Target, a DUF1795 domain-containing protein from a Candidatus Rokubacteria bacterium (possibly just one domain): MMLQLWRDGALIAVLAMSILPGCAPLPKVEYRDGYFRHLHHPRYSFRVPDGWRQATISDYPSLGFNRRLFQTLDEAERSVFLQRAELEMQGRDSVLISSQGAWIQVGSEVGPGGWYSLRDRPGFGLSEREQQAVWQRFSTGLIQNAPPADRPKLSLESMELADYGENRVLRLRFRSDIKRGSMHWTVLGFYGSSGMVTVAHVGVPEDRDEGIAGLEVIAQSFRFR

Starting minibinder, 80 residues: MDVYEKIFLEFKKALKENPNMTLEEMLKAYNEVIKDYKEEYKDDKDVQEDLIYVGEYFKQQHKKGGVAKLLDILSGFKED

The predicted pose of the binder on its target:
Amino acid sequence: MMLQLWRDGALIAVLAMSILPGCAPLPKVEYRDGYFRHLHHPRYSFRVPDGWRQATISDYPSLGFNRRLFQTLDEAERSVFLQRAELEMQGRDSVLISSQGAWIQVGSEVGPGGWYSLRDRPGFGLSEREQQAVWQRFSTGLIQNAPPADRPKLSLESMELADYGENRVLRLRFRSDIKRGSMHWTVLGFYGSSGMVTVAHVGVPEDRDEGIAGLEVIAQSFRFR
Amino acid sequence: MDVYEKIFLEFKKALKENPNMTLEEMLKAYNEVIKDYKEEYKDDKDVQEDLIYVGEYFKQQHKKGGVAKLLDILSGFKED
């Protein structure tokens, strides 16, 4: 029963928040003078928003969607939960938490990835076919590690291109529904000439405004270096 | 065009010419592609470190899905 909760519900929630762990070498990063810096290709930096800090594994239980679940777990279940969460955090470039428990995670890929390369695209329009292709690729990536019985239902809310300074950004907003509740996602894709970076807020509705405010600070300060 | 963009386009071409490369063949092809760039940027510590990191990244991705995975990663680059 305890491992089933880990596998059926808690694992889905943790995996849905995580880029696949163990698929790349561990990142080399630093937090200095209020900035996060990624210290190898793709090199980039952004400002850590005021009131946000680097999350630690002990912060996972305080996330809005985890608070009630974690309190119902016994010690063995909590240990398994934290071991899985630690593996998933190790695969991220950055994981940030606000004072209110809003969550942002950051990952990167060496090349432009399997997402559409949008750097040289004229204009901001996406055709319906392009939107479907982007959404299908992205949503398949979120679902592929979920157990069949606990696969999230994903509902796209919006998809748009926007500029933040010199960066062309793909912005996705969607909802994920699982048996234990709904989570809202706002995902920003930053496409460089030779790599890409994904910055995502995921959380309960109560965290959404703060999460989006954090993403805006990150996006306005984001630089490939 | 930055140095990584040049490297990735040349590497993509090599991968397409031999889509069944073993891990060892892929690493050899990567190292051959970067050879002149390593010398050109020998005084740039960041480029030297990044070329090592990128090689390790491609090694791990080839173990995961072979050349097909690498070509997917590089699919956004324009070809000649």
């Amino acid at each position: 029963m305890m491992l089933q909760l880990w596998r059926d519900g808690a694992l889905i929630a943790v995996l849905a928040m995580s880029i696949l762990p163990g698929c790349a070498p561990l990142p080399k990063v630093e937090y200095r003078d209020g900035y996060f810096r990624h210290l190898h290709h793709p090199r980039y930096s952004f400002r850590v928003p005021d009131g946000w800090r680097q999350a630690t594994i002990s912060d996972y239980p305080s996330l809005g969607f985890n608070r009630r679940l974690f309190q119902t777990l016994d010690e063995a279940e909590r240990s398994v939960f934290l071991q899985r969460a630690e593996l998933e955090m190790q695969g991220r470039d950055s994981v940030l938490i606000s004072s209110q428990g809003a969550w942002i995670q950051v990952g990167s890929e060496v090349g432009p990835g399997g997402w559409y390369s949008l750097r040289d695209r004229p204009g901001f329009g996406l055709s319906e076919r392009e939107q479907q292709a982007v959404w299908q690729r992205f949503s398949t990536g979120l679902i592929q590690n979920a157990p069949p019985a606990d696969r999230p239902k994903l509902s796209l809310e919006s998809m748009e291109l926007a500029d933040y300074g010199e960066n062309r950004v793909l912005r996705l907003r969607f909802r994920s529904d699982i048996k234990r509740g709904s989570m809202h996602w706002t995902v920003l894709g930053f496409y460089g000439s030779s790599g890409m970076v994904t910055v995502a807020h995921v959380g309960v509705p109560e965290d959404r405004d703060e999460g989006i405010a954090g993403l805006e600070v990150i996006a306005q300060s984001f630089r490939f270096r | 065009m930055d140095v990584y963009e040049k490297i990735f386009l040349e590497f993509k071409k090599a991968l397409k010419e031999n889509p069944n490369m073993t891990l060892e063949e892929m690493l050899k092809a990567y190292n051959e592609v970067i050879k002149d760039y390593k010398e050109e940027y020998k005084d740039d510590k960041d480029v030297q470190e990044d070329l090592i990191y990128v090689g390790e990244y491609f090694k791990q991705q080839h173990k995961k899905g072979g050349v097909a995975k690498l070509l997917d990663i590089l699919s956004g680059f324009k070809e000649d």

The site was mostly loops. The binder's third helix lay across target Ala24, Pro25, His40, His41, Arg43 and Val110. Its N-terminal end reached target Ser193 and Ser194, and its C-terminal end met Pro112, Gly113 and Arg137. All structures and binding changes here were predicted, not measured.

Every swap was in the binder, and each candidate was built on and compared with the best design so far, called the reference.

## Candidate 1

For the Ile73Pro variant, the predicted strength of binding shrank. Ile73, in the fourth helix, had made a backbone hydrogen bond with target Gly113. Proline, which lacks an amide hydrogen and distorts helices, lost that bond and only grazed target Arg137 in a shifted pose.

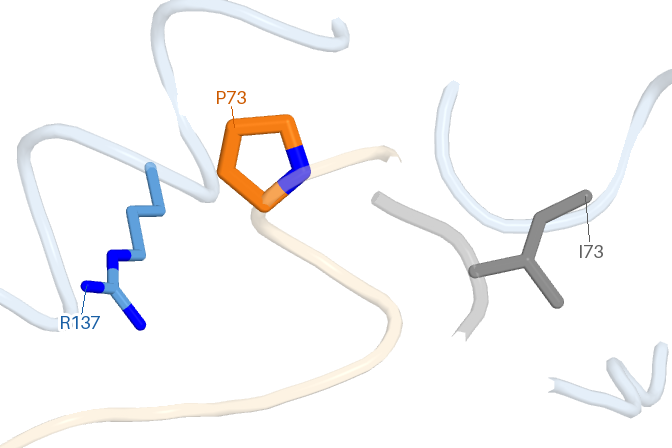
Ile73Pro near target Arg137, with the old binder overlaid on the new pose (old side chain gray, new orange, target blue). Only one of the repeated predictions is pictured each time, with dashes for its possible hydrogen bonds; the text counts only contacts that most of the models share.

## Candidate 2

The binder received Val54Phe + Asp72Glu + Gly76Tyr, and the computed outcome was a decline. Phe54 kept valine's contacts with target His41 and Val110. Tyr76 gained packing and a hydrogen bond to target Arg137, but Glu72 lost aspartate's salt bridge to that arginine, and binder Phe58 left Val110. Those losses may have outweighed the gains.

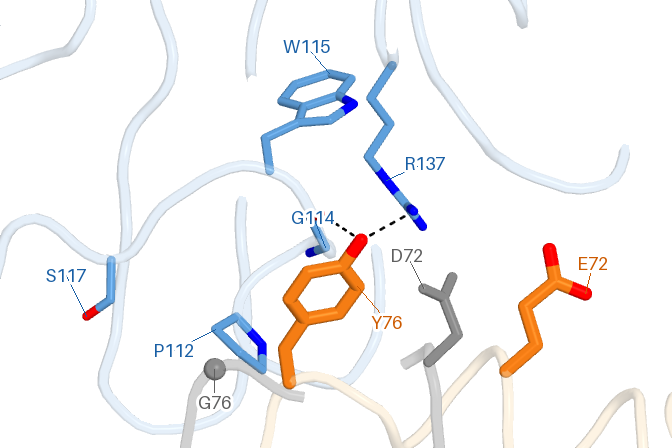
Gly76Tyr and Asp72Glu with target Pro112, Gly114 and Arg137.

## Candidate 3

Our calculations indicated that Tyr4His + Phe58Val disfavored complex formation. His4, in the first helix, still lay against target His41, but the shorter Val58 no longer reached target Val110. Binder Asp50 also lost contact with target His40. Poorer packing was a plausible cause.

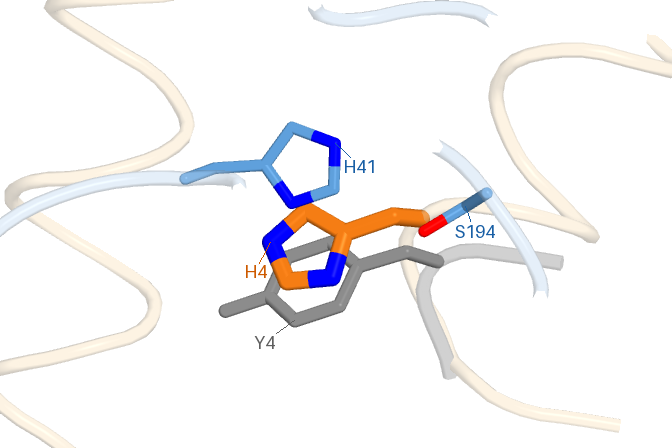
Tyr4His with target His41 and Ser194.

## Candidate 4

With Ile73Tyr, predicted binding weakened. The backbone bond to target Gly113 survived, and the ring added contact with target Glu109, so the contacts did not explain the drop.

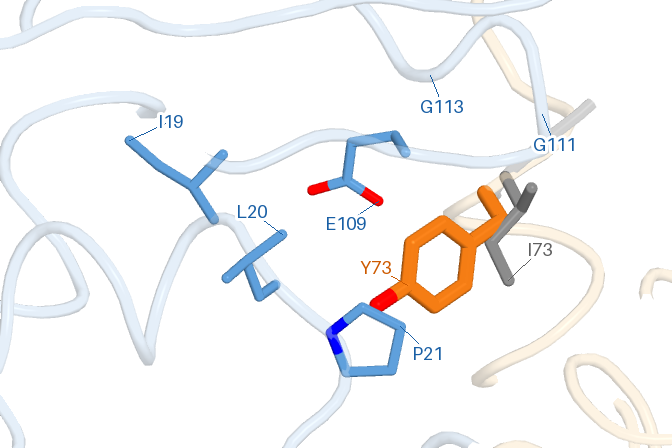
Ile73Tyr with target Glu109, Gly111 and Gly113.

## Candidate 5

The next swap was Asp50Arg, and the modelled outcome was a steep decline. Asp50, in the third helix, had nestled against target His40 and His41, hydrogen-bonded to the His41 backbone and formed a salt bridge with Arg43. The variant could not be placed reliably, probably because a bulky cation could not reproduce this network and would repel Arg43.

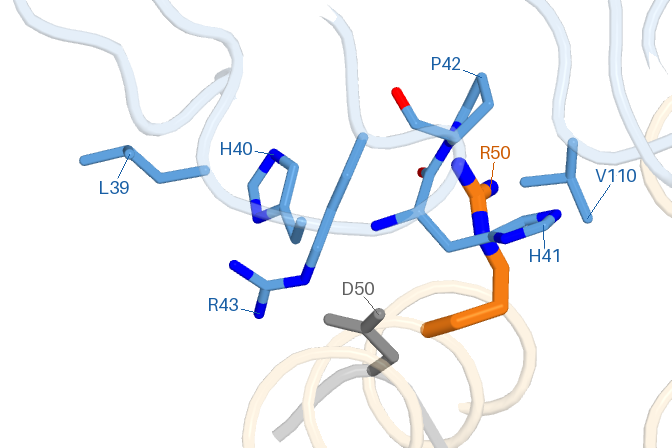
Asp50Arg overlaid on the earlier pose, with target His40, His41 and Arg43.

## Candidate 6

The calculations indicated that Glu49Asp + Ile73Phe disfavored binding. The shorter Asp49 lost glutamate's salt bridge to target Lys28. Phe73 lay along target Glu109, Val110 and Gly111 but lacked the Gly113 backbone bond, and binder Phe58 lost Val110. Either swap could have been responsible.

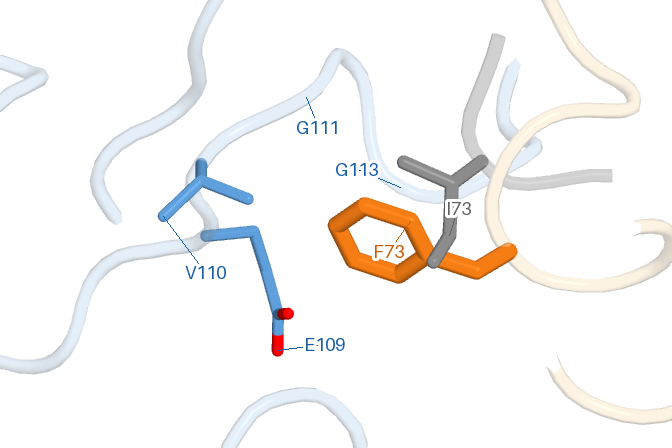
Ile73Phe with target Glu109, Val110, Gly111 and Gly113.

## Candidate 7

For Gln61Lys, the predicted strength of binding grew. Gln61, in the third helix, had hydrogen-bonded to the backbone of target Cys23, whereas lysine only brushed Pro21, Gly22 and Cys23. The contacts offered no explanation for the gain. This became the reference.

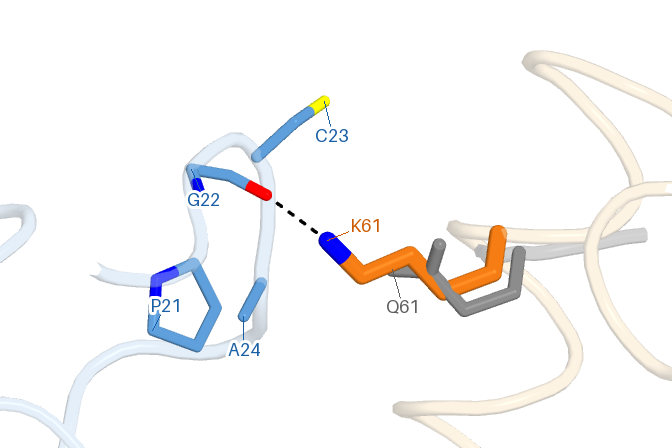
Gln61Lys beside target Pro21, Gly22 and Cys23.

## Candidate 8

Lys61Gly + Ser75Ala brought a large computed decline. No dependable pose emerged. Ser75, in the binder's tail, had been hydrogen-bonded to the target Gly114 backbone. Alanine removed its hydroxyl, while glycine may have loosened the third helix.

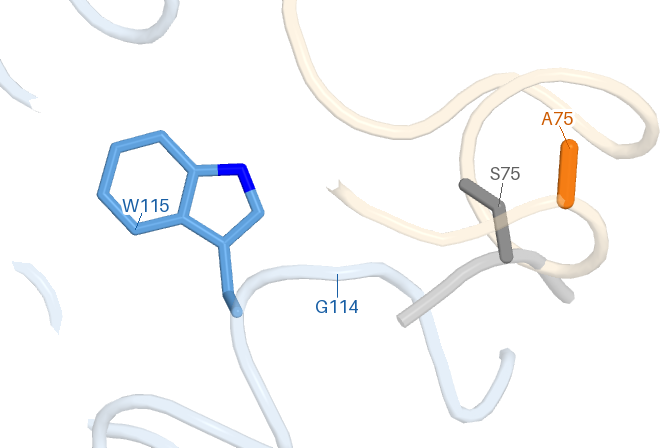
Ser75Ala near target Gly114 and Trp115.

## Candidate 9

Modelling indicated that Asp2Ser + Asp50Trp + Gln60Phe strongly disfavored the complex. The binder's placement became uncertain. The swaps replaced three hydrogen-bonding residues: Asp2 at target Ser193 and Ser194, Asp50 at His41, and Gln60 at Ala24. Losing Asp50 was a likely contributor, given candidate 5.

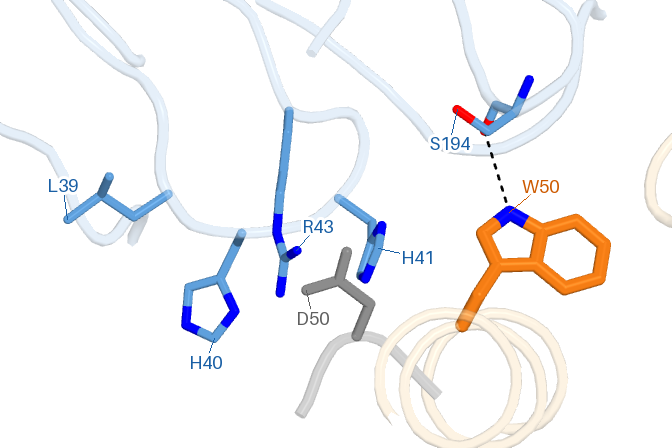
Asp50Trp with target His40, His41 and Arg43.

## Candidate 10

For Tyr4Glu + Tyr53Arg + Glu56Tyr, predicted binding fell sharply. No reliable pose was found. Tyr4 had rested on target His41 and Tyr53 on Pro25 and His40, while Glu56 had only skimmed Pro25. Charged side chains were probably poor substitutes for the two rings.

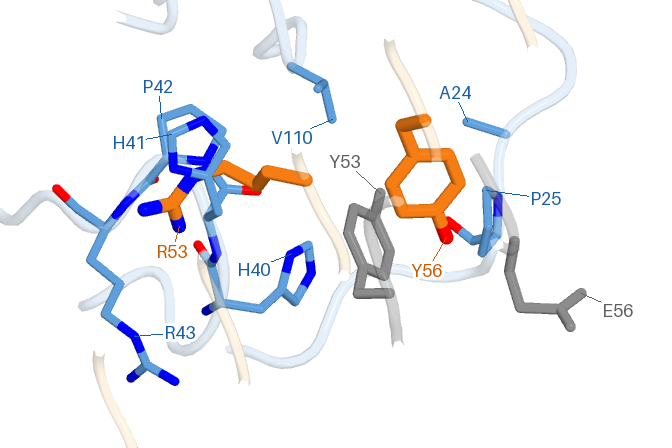
Tyr53Arg and Glu56Tyr overlaid on the earlier pose, with target Pro25, His40 and His41.

## Candidate 11

The binder received Tyr4Phe + Tyr53Phe + Tyr57Lys, and the computed outcome was an improvement. Phe4 stayed on target His41, and Phe53 kept His40 while trading Pro25 for Val110, suggesting that neither hydroxyl was needed. Lys57 retained Val110 but gave up target Ala24 and Pro25. Binder Lys61 now formed a salt bridge with target Glu109. No single swap could be credited, and all three entered the reference.

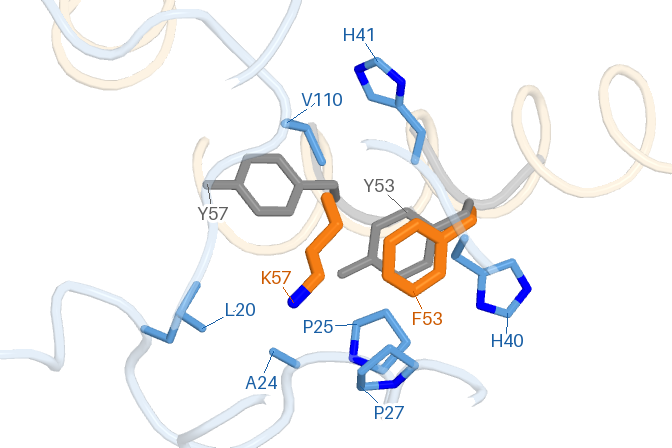
Tyr53Phe and Tyr57Lys with target Pro25, His40 and Val110.

## Candidate 12

Our calculations indicated that Glu5Tyr was roughly neutral toward complex formation. Both side chains lay against target Ser193 from the first helix, so the ring apparently added little. The reference stayed.

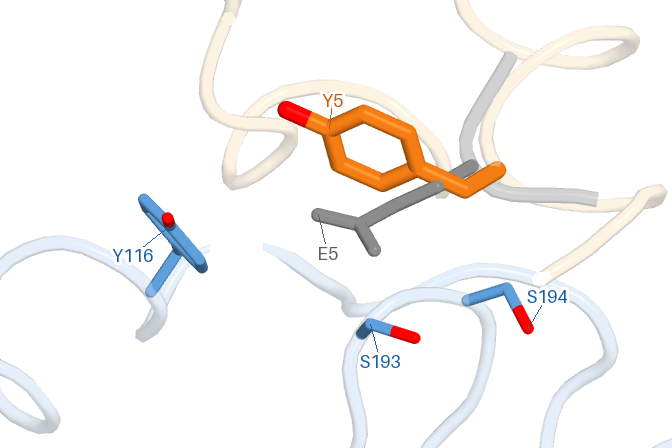
Glu5Tyr near target Tyr116, Ser193 and Ser194.

## Candidate 13

With Asp2Tyr, the predicted strength of binding shrank drastically. Asp2 had hydrogen-bonded to target Ser193 and Ser194, and without it the model found no trustworthy pose. A compact carboxylate probably suited this serine pair much better than a large ring.

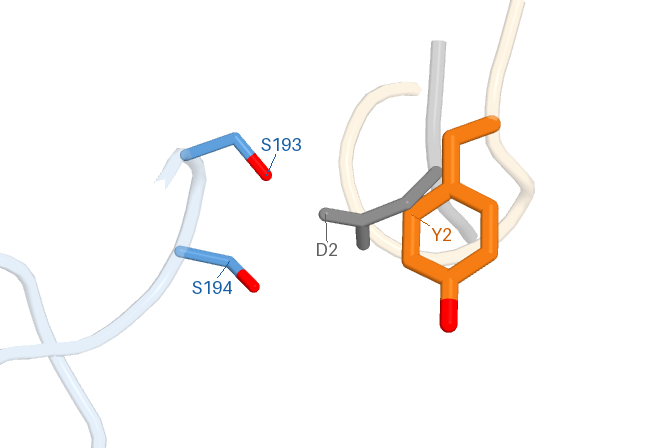
Asp2Tyr overlaid on the earlier pose, with target Ser193 and Ser194.

## Candidate 14

The swaps Lys61Thr + Ile73Leu produced essentially no computed change. Thr61 lost the salt bridge to target Glu109. Leu73 kept the Glu109 contact and Gly113 backbone bond and added Gly111, while binder Lys69 and Asp72 gained hydrogen bonds to target Gln144 and Arg137. Either the bridge mattered little or these gains offset it. Neither swap was kept.

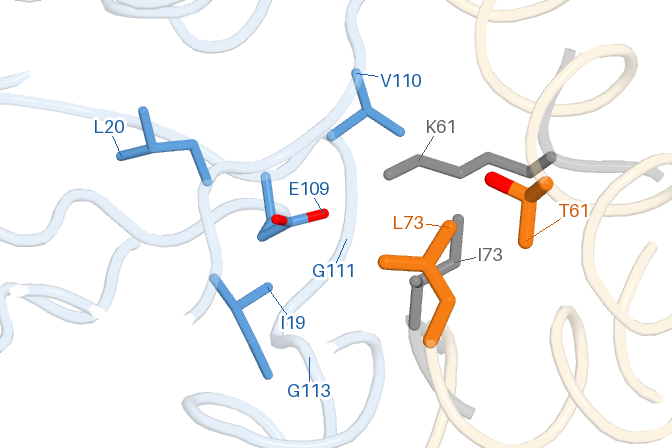
Ile73Leu and Lys61Thr with target Glu109, Gly111 and Gly113.

## Candidate 15

The calculations indicated that Lys69Met + Leu74Asn strongly disfavored binding. These fourth-helix positions had hardly engaged the target. In a different pose, Met69 touched target Gly141 and Asn74 hydrogen-bonded to Trp115. Leu74 may have been supporting the binder's own fold, though the contacts could not establish that.

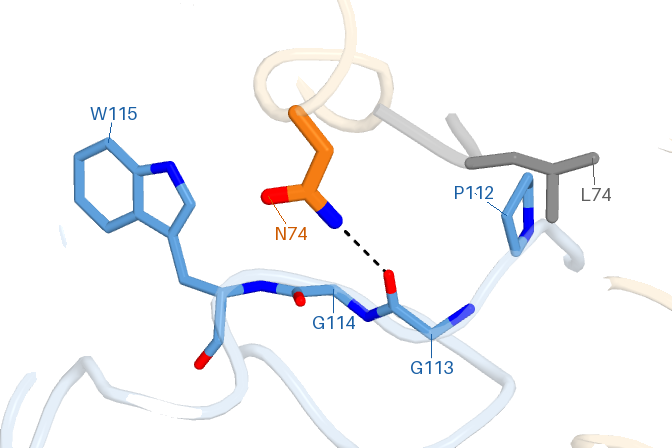
Leu74Asn near target Gly114 and Trp115, with the old binder overlaid on the new pose.

## Candidate 16

For Asp2Thr + Glu49Asp + Gly76Phe, predicted binding dropped steeply. The pose was unresolved. The swaps altered the partners of target Ser193, Ser194 and Lys28, and put a ring where glycine had grazed target Gly114, Tyr116 and Ser117. Losing Asp2 might have been enough, given candidate 13.

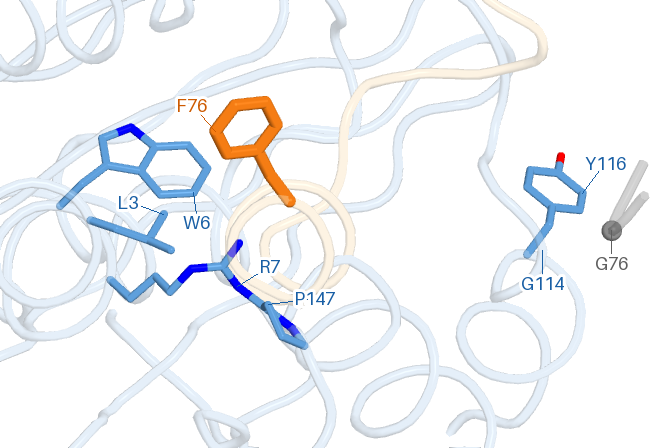
Gly76Phe overlaid on the earlier pose, with target Gly114 and Tyr116.

## Candidate 17

The binder received Phe8Leu + His62Tyr, and the modelled outcome was an improvement. Leu8, in the first helix, kept target Ser194 but lost Val110 and Gly111. Position 62 made no lasting target contact before or after. Binder Ser75 regained its hydrogen bond to target Gly114, but the contacts otherwise left the gain unexplained. Both swaps entered the reference.

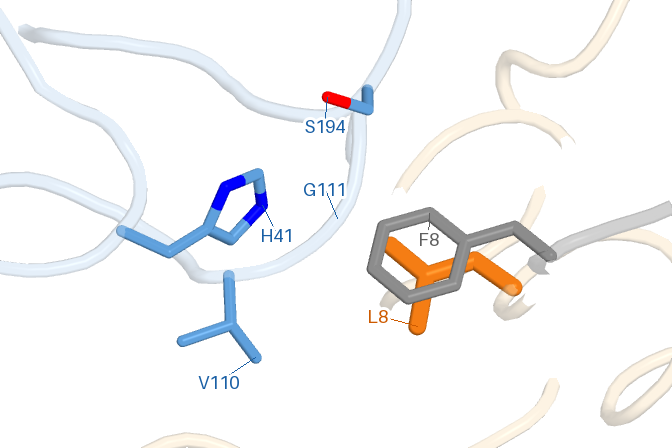
Phe8Leu with target Val110, Gly111 and Ser194.

## Candidate 18

Our calculations indicated that Leu8Asn + Asp50His + Lys57Tyr heavily disfavored complex formation. No credible pose remained. The swaps put a polar group where leucine had met target Ser194, restored the original tyrosine near Val110, and removed the carboxylate paired with Arg43. That last loss was again the leading suspect.

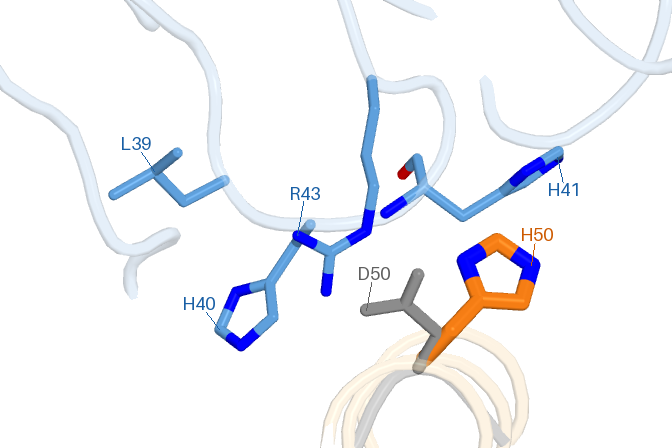
Asp50His overlaid on the earlier pose, with target His40, His41 and Arg43.

## The final design and its interface

Candidate 17 was the overall best, carrying Tyr4Phe + Phe8Leu + Tyr53Phe + Tyr57Lys + Gln61Lys + His62Tyr. It was predicted to bind far better than the start, with a confidently modelled interface.

Final sequence: MDVFEKILLEFKKALKENPNMTLEEMLKAYNEVIKDYKEEYKDDKDVQEDLIFVGEKFKQKYKKGGVAKLLDILSGFKED

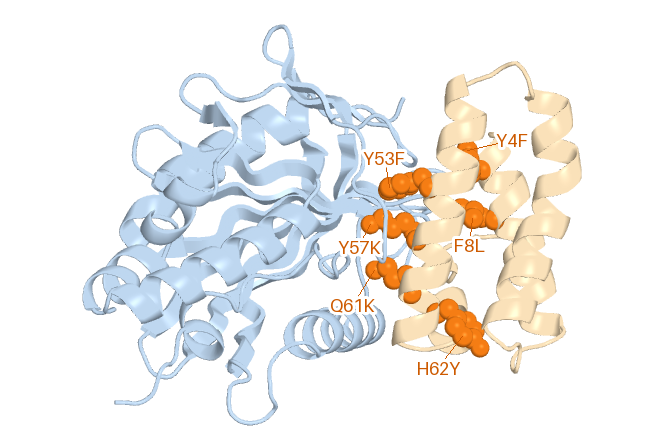
The final complex, with the target pale blue, the binder pale orange and the changed side chains as orange spheres.

The predictions most clearly favored two binder aspartates: Asp50 against target His40, His41 and Arg43, and Asp2 at target Ser193 and Ser194. Every candidate replacing either fared far worse, including a single swap at each. Binder Glu49 and Asp72, paired with target Lys28 and Arg137, also looked worth keeping, though they were only changed in combinations.

Between these polar anchors, the predictions favored nonpolar packing: binder Phe4 on target His41, Phe53 on Pro25 and His40, Val54 and Phe58 on Val110, and Leu8 on Ser194. Lysine suited binder positions 57 and 61, although the Lys61 bridge to target Glu109 did not appear essential. Near the tail, the better models had isoleucine or leucine at binder position 73, its backbone bonded to target Gly113, and Ser75 bonded to target Gly114.

They argued against proline or aromatic rings at binder position 73 and, less directly, against rings at 76, charges at 4 and 53, and asparagine at 74. Extra contacts alone were no guarantee of better predicted binding.